Student: The target is a DUF3168 domain-containing protein from Micromonospora: MGSSIPAALDYLAREIPLLEPVREASVAVSDGWPTQRSDRMIAIGVLPEDEDTSVVVSYAELSRQEYEDVEVPCIVVVRCGGSTATADARRGAYALIDAIQELVRSDRRFGGAIEPGLPARIVRSAVSQTADVRQAGEGRVCEVRFTLAWRHRG

The starting minibinder is: MNEEARRQREAMRATLRDRFGDEVLRLTGRELRAFLSEHAAEFTEDQLFVGEMMAMIQAWASGEPPR

Backbone model:
């Protein structure tokens, strides 16, 4: 069974930067943990202590059909300043999440990288809003951790 | 690529240990973020970025719920 992971990660890394909200806001998209500062970023495949892009994979066999279950942990971070920074950062972060969700809903096969047993979807998310430590306490940060998941038929 | 990210985090860990002692390396994601905010003037912007990244990683690893 060929893995869906290499081509699916390539698809995400290629297509997410092309989404209109991502391009218009000059969002830094990284394959794995980012190395450069940005006010708006999306990191694909991020796990603790990992050197490269990381995903969680498990395999299942049902009725002699092999399945690859993949989870790709991701994070969106948006930083804003100004008197409405908390709401602005939240709005910006969820605009990016919505665009990613629309992408994966619109192309179940990730351009042919996936043969869906279950199509890609966001299976869990968590939001945190905090002060931006870099802006003398005036900036705000919205951090959304989410997981993309799919089942690939091998 | 991610080797650079790891080097950045290792360098920041060394800085934190040298300046504040080993106990700072045991802070949780929330505690580390609060510590960095409290001491922000003592770090460069690049160091604060790496520190925030470390805090995010620790929160994810520990399964800390969002606030």
């Amino acid at each position: 069974m060929g893995s869906s992971i290499p081509a699916a990660l390539d698809y995400l890394a290629r297509e997410i930067p092309l989404l209109e909200p991502v391009r218009e806001a000059s969002v830094a998209v990284s394959d794995g943990w980012p190395t450069q500062r940005s006010d708006r970023m999306i990191a694909i495949g991020v796990l603790p202590e990992d050197e490269d892009t990381s995903v969680v994979v498990s395999y299942a066999e049902l009725s002699r059909q092999e399945y690859e279950d993949v989870e790709v942990p991701c994070i969106v971070v948006v930083r804003c300043g100004g008197s409405t920074a908390t709401a602005d950062a939240r709005r910006g972060a969820y605009a990016l999440i919505d665009a990613i969700q629309e992408l994966v809903r619109s192309d179940r096969r990730f351009g042919g990288a996936i043969e869906p047993g279950l199509p890609a979807r966001i299976v869990r998310s968590a939001v945190s809003q905090t002060a931006d430590v870099r802006q003398a306490g005036e900036g705000r940060v919205c951090e959304v951790r989410f997981t993309l998941a799919w089942r690939h038929r091998g | 690529m991610n080797e650079e990210a790891r080097r950045q985090r290792e360098a920041m860990r060394a800085t934190l240990r040298d300046r504040f002692g080993d106990e700072v390396l045991r802070l949780t994601g929330r505690e580390l973020r609060a510590f960095l905010s409290e001491h922000a003037a003592e770090f460069t912007e690049d160091q604060l970025f790496v520190g925030e990244m470390m805090a995010m990683i620790q929160a994810w690893a520990s399964g800390e719920p969002p606030r």

Tutor: All structures and outcomes here are computed, so each verdict reflects a prediction rather than an experiment.

Student: What does N2D/R6Q/L36M/F49G do? Binder F49 rests against target P34, T35, Q36, R37 and M41. N2 grazes target D31 and W33, L36 grazes V133, and R6 has no regular partner.

Tutor: This mutant is predicted to bind worse and has no reliable pose. Glycine removes a broadly packed ring and tends to loosen helices, making F49G the likeliest cause, though it is not isolated.

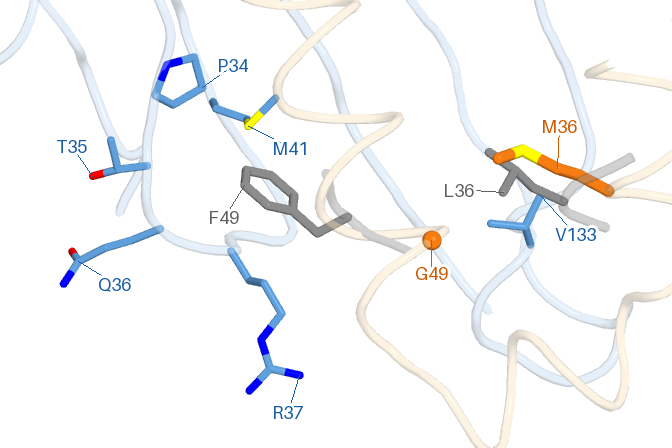
F49G and L36M overlaid on the parent's pose near target P34 to R37, M41 and V133, with old side chains gray, new ones orange and target residues blue. The close-ups each come from a single predicted structure, whose polar contacts are dashed; a bond that most other predictions lack is treated as absent in the text.

Student: And L48F/M56R/P66V? L48 touches target V133 and R134, M56 touches V77 and E143, and P66 touches S128.

Tutor: It scores below the parent. Its placement is too uncertain to read contacts from, so no single replacement can be blamed.

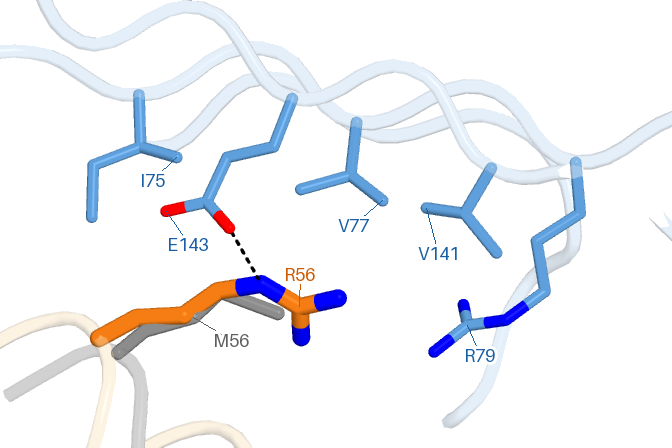
M56R near target I75, V77, R79, V141 and E143.

Student: What about E45K/M56I/R67V? E45 forms a salt bridge with target R37, M56 lies on V77 and E143, and R67 has no lasting contact.

Tutor: Predicted binding is essentially unchanged, so the parent stays. K45 still touches target R37, I56 meets W33 and E143, and V67 skims V127 to Q129. The salt bridge seems dispensable here, unless new packing offsets its loss.

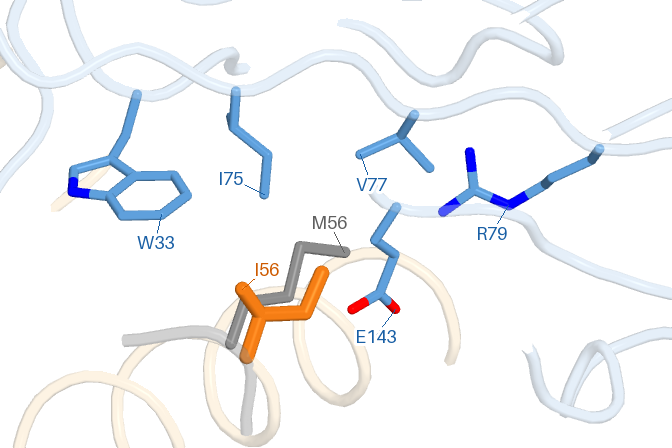
M56I near target W33, I75, V77, R79 and E143.

Student: How does M12L/L48F/W60H/P66V fare? W60 sits against target P48, P73 and R145, L48 against V133 and R134, and P66 against S128. M12 makes no consistent contact.

Tutor: Predicted binding is improved, and this becomes the parent. H60 nestles against target P73, I75, R145 and F146 and hydrogen-bonds to the backbone of C74 and F146. F48 keeps the leucine's partners, while L12 and V66 have no regular ones. Binder N2 gains a hydrogen bond to target D52, as do A40 and F43 to R134. A compact polar ring plausibly suits the exposed strand backbone, but the credit belongs to all four replacements together.

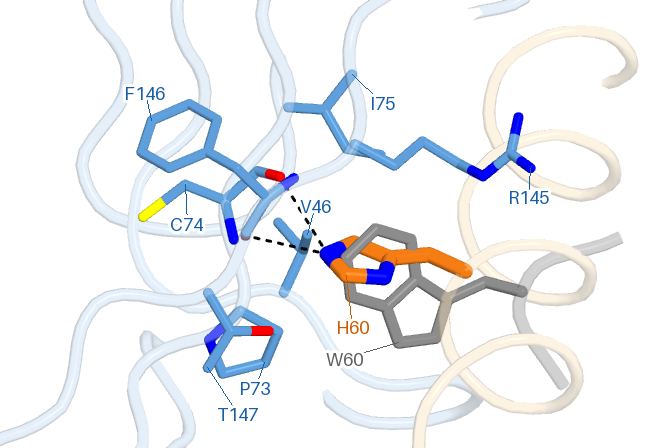
W60H near target V46, P73 to I75 and R145 to T147.

Student: What happens with N2S/Q8V/A41M/M53I? N2 hydrogen-bonds to target W33 and D52, and Q8 to the T35 backbone. Binder A41 brushes target R134, and M53 lies on target W33, P34 and M41.

Tutor: It scores far below the parent, with no dependable pose. Valine cannot make glutamine's side-chain hydrogen bond, and branched isoleucine may fit poorly where methionine bends. Either could contribute.

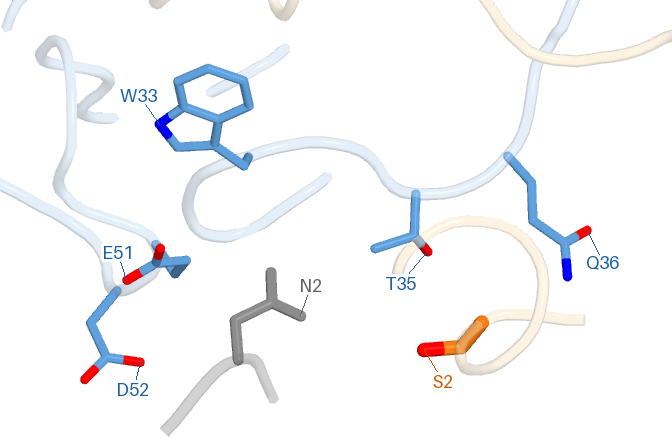
N2S overlaid on the parent's pose near target W33, T35, Q36, E51 and D52.

Student: And A40E alone? The A40 backbone hydrogen-bonds to target R134.

Tutor: Predicted binding stays level, and the parent is kept. E40 retains that bond, adds a salt bridge to target R134 and touches V133. Binder R9 and R13 lose contacts with target E49, which may cancel any gain.

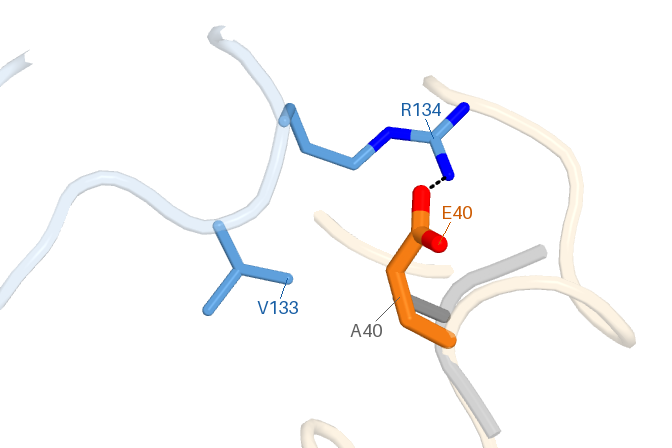
A40E beside target V133 and R134.

Student: What of F35L/M56R/H60F? F35 has no regular target partner, M56 touches target V77 and E143, and H60 bonds to the C74 and F146 backbone.

Tutor: Predicted binding is sharply reduced, and the pose becomes uncertain. Phenylalanine's ring cannot make histidine's hydrogen bonds, so H60F is a reasonable suspect among the three.

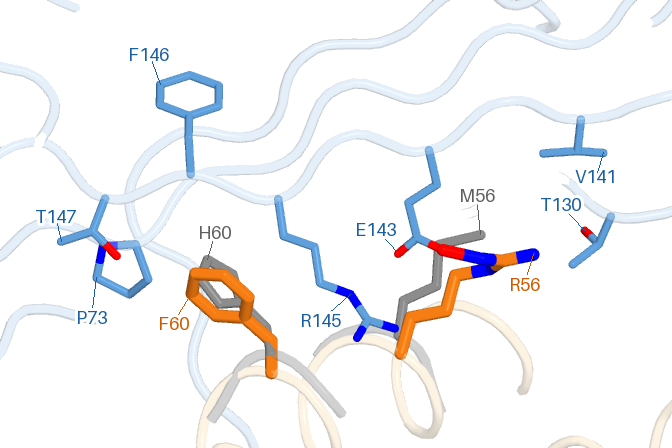
H60F and M56R near target P73, T130, V141, E143 and R145 to T147.

Student: Does M1K matter? M1 leans on target D52.

Tutor: It is expected to hurt. K1 only brushes target D31. The lost packing may explain this, and a positive charge near acidic residues does not seem to compensate.

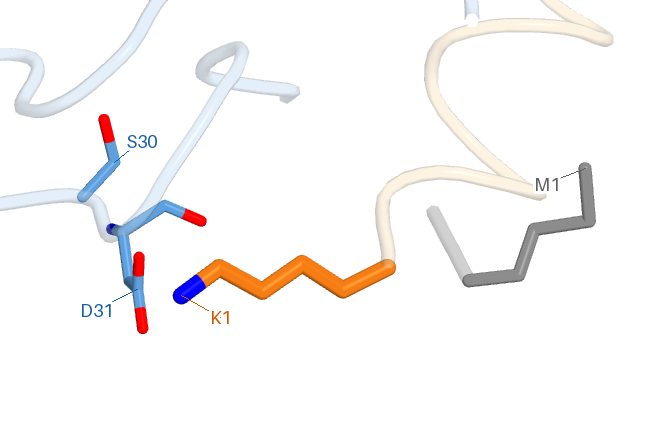
M1K near target S30 and D31, with the parent overlaid on the mutant's pose.

Student: How about E4Q/A41E/F43L/I57N? E4 touches target T35, A41 grazes R134, and the F43 backbone bonds to R134. I57 sits among target W33, V46, L47 and P48.

Tutor: This mutant is predicted to bind much worse and has no convincing placement. Polar asparagine in that hydrophobic patch is the probable liability, although the other replacements may share the blame.

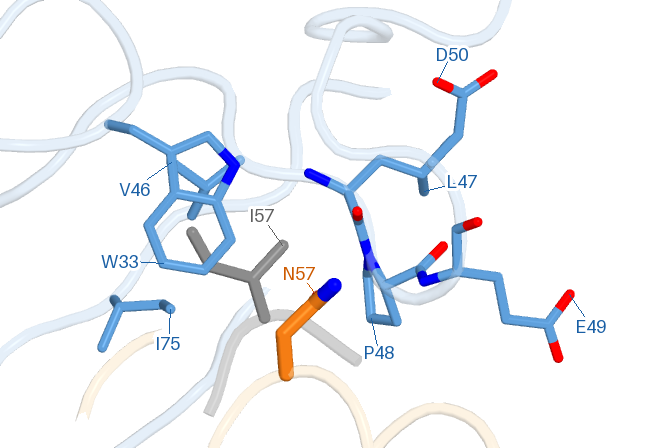
I57N near target W33, V46 to D50 and I75.

Student: And R13I/E45K/P65A? R13 pairs with target E49 and E45 with target R37, while P65 has no stable contact.

Tutor: It scores well below the parent, without a trustworthy pose. Two salt bridges become impossible at once. E45K was tolerated in an earlier mutant, so the cause may be another replacement or the combination.

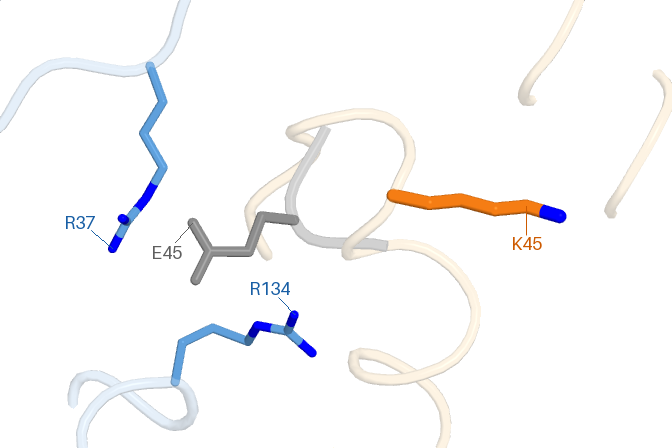
E45K overlaid on the parent's pose near target R37 and R134.

Student: What does S37Y/E45D/P65Y do? Binder S37 skims target V133, E45 pairs with target R37, and P65 lacks a regular partner.

Tutor: Predicted binding is about the same, so nothing carries forward. Y37 lies on target V133, Y65 on R145, and D45 pairs with R134 instead. Binder R13 loses its bridge to target E49, suggesting that this bridge is not essential either.

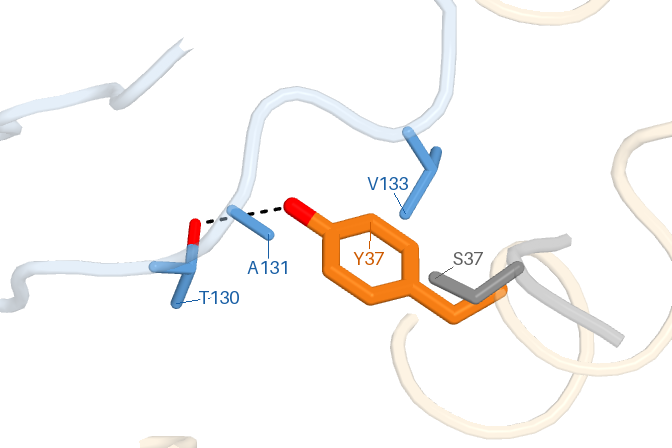
S37Y near target T130, A131 and V133.

Student: What about N2D/R9I/R33Q/P65A? N2 bonds to target W33 and D52, and R9 touches W33 and pairs with E49 and E51. Binder R33 pairs with target E143 but sits near the like-charged R145. P65 has no lasting contact.

Tutor: The set is predicted to weaken binding greatly, leaving no clear pose. It removes two arginines facing acidic residues and adds an acid near target E51 and D52, so poorer charge matching is a plausible reason.

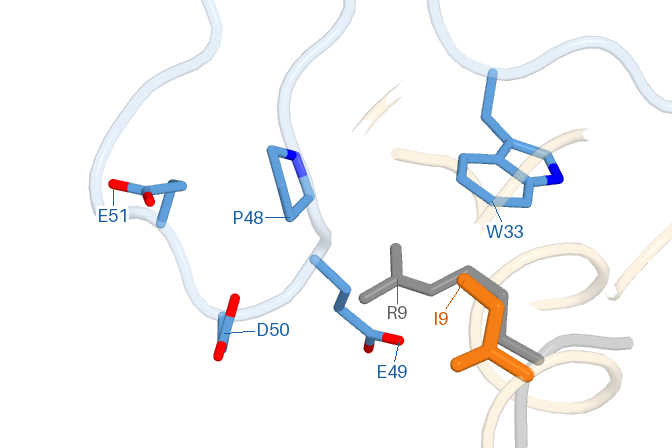
R9I near target W33 and P48 to E51.

Student: And S37A/A40R/F43M/M53L? S37 brushes target V133, the A40 and F43 backbones bond to R134, and M53 rests on target W33, P34 and M41.

Tutor: It scores far below the parent and cannot be placed reliably. R40 might repel target R134, or leucine might fit worse than methionine at 53. This mutant cannot separate those ideas.

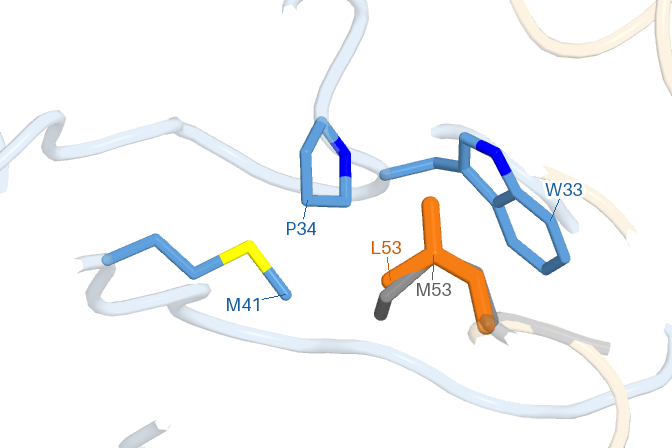
M53L near target W33, P34 and M41.

Student: What does M56R do by itself? M56 contacts target V77 and E143.

Tutor: It is predicted to strengthen binding, giving a new parent. R56 keeps both contacts and adds a salt bridge to target E143. Arginine likely suits this spot because its long stem packs while its tip meets the acid. Elsewhere, binder D46 gains a bridge to target R37, while those from R13 to target E49 and E52 to target R79 disappear. The earlier losses with M56R therefore probably arose from the accompanying replacements or the surrounding sequence.

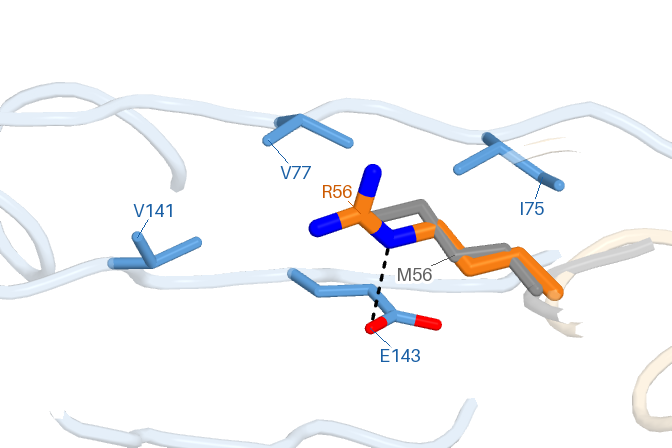
M56R near target I75, V77, V141 and E143.

Student: How does A5I/A40R/I57E/R67F fare? A5 touches target E51, A40 bonds to R134, I57 covers W33 and V46 to P48, and R67 has no regular contact.

Tutor: Predicted binding is greatly reduced, with no credible pose. Burying glutamate in the hydrophobic patch is probably costly, echoing I57N. A40R also appears in a losing mutant again, but neither is isolated.

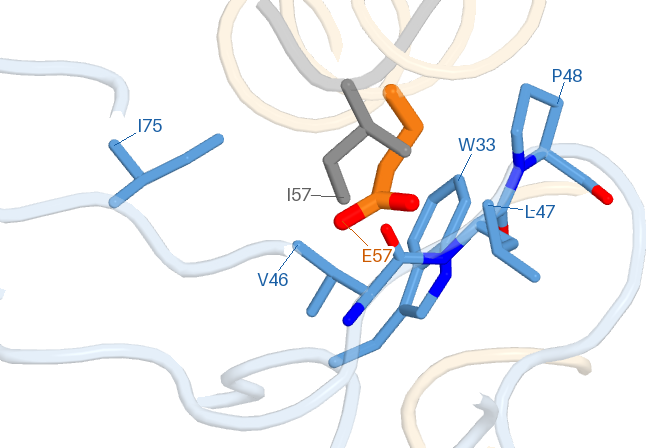
I57E overlaid on the parent's pose near target W33, V46 to P48 and I75.

Student: And D18E? D18 makes no consistent contact with the target.

Tutor: Predicted binding is effectively unchanged, and the parent stands. E18 finds no partner either, as might be expected for a similar acid away from the interface.

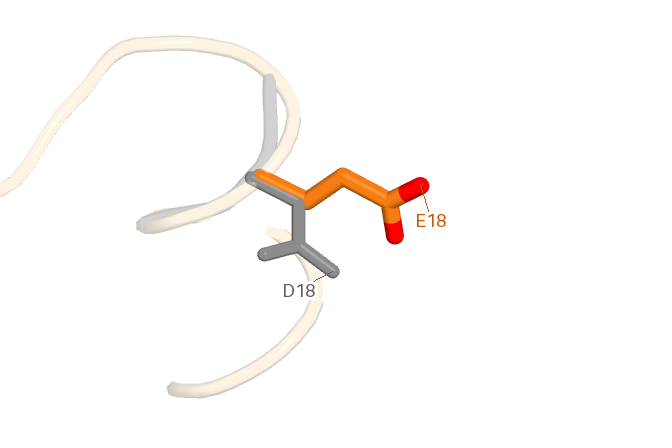
D18E, with no target residue close enough to draw.

Student: What about D18E/Q58M/A59V? D18 has no partner, Q58 touches target P48, and the A59 backbone bonds to target R145.

Tutor: It scores above the parent and replaces it. M58 stays on target P48, and V59 now packs against R145 in place of the hydrogen bond. Since D18E alone was neutral, the gain probably comes from one or both of these more hydrophobic side chains.

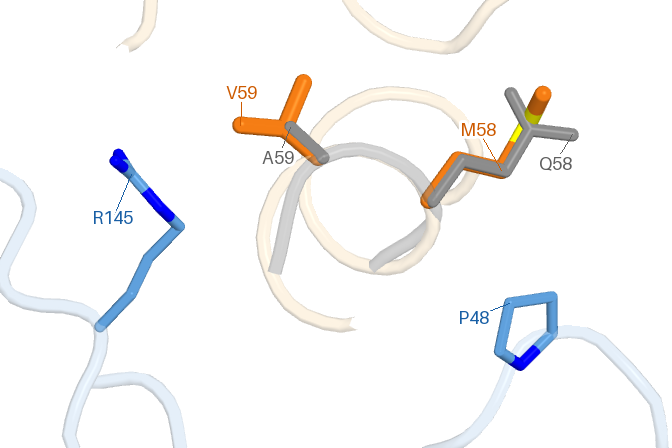
Q58M and A59V beside target P48 and R145.

Student: And H60Q? H60 touches target P73, I75, R145 and F146, and bonds to the C74 and F146 backbone.

Tutor: It is expected to hurt badly. Q60 keeps both hydrogen bonds but loses the packing on target I75 and F146, and binder R30 ends up near the like-charged target R145. Hydrogen bonding alone seems insufficient, so the ring's shape probably matters too.

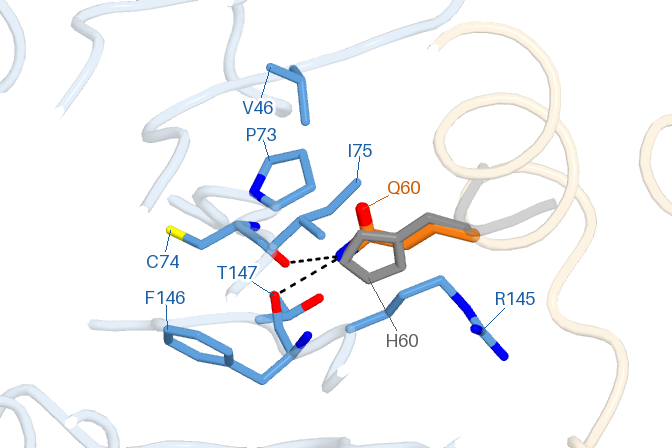
H60Q near target V46, P73 to I75 and R145 to T147.

Student: Which design is best overall?

Tutor: The one carrying M12L/D18E/L48F/M56R/Q58M/A59V/W60H/P66V. It is predicted to bind far better than the start, with a confidently modelled interface.

Its sequence is: MNEEARRQREALRATLRERFGDEVLRLTGRELRAFLSEHAAEFTEDQFFVGEMMARIMVHASGEPVR

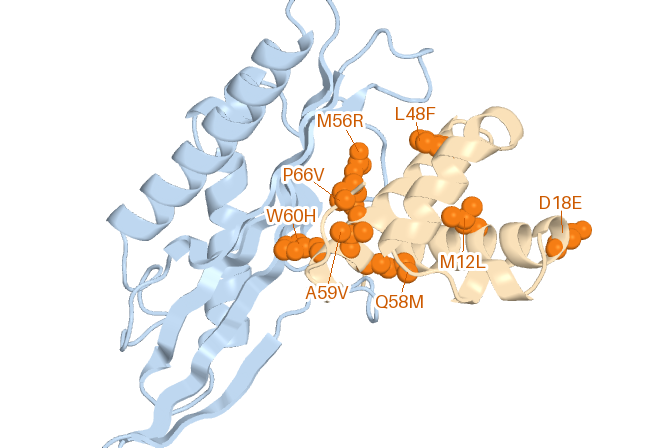
The final complex, with the target pale blue, the binder pale orange and side chains that differ from the start as orange spheres.

Student: So what does this target want from a binder?

Tutor: The predictions favor an interface centered on the binder's fourth helix. The clearest evidence, from single replacements, supports histidine at 60, packing and hydrogen-bonding along the target's strands, and arginine at 56, facing target V77 and E143. Methionine also beats lysine at position 1.

Combined replacements give more tentative support to hydrophobic side chains: F49 and M53 over target P34 and M41, I57 against W33 and V46 to P48, M58 on P48 and V59 on R145. Around them, the predictions favor keeping binder N2 and Q8 for hydrogen bonds, and R9 and R33 opposite target E51 and E143.

They argue against losing the ring at 49, making 57 polar or charged, putting arginine at 40 near target R134, and giving 60 only packing or only hydrogen bonds. Extra peripheral contacts, such as glutamate at 40 or tyrosines at 37 and 65, bring no predicted gain.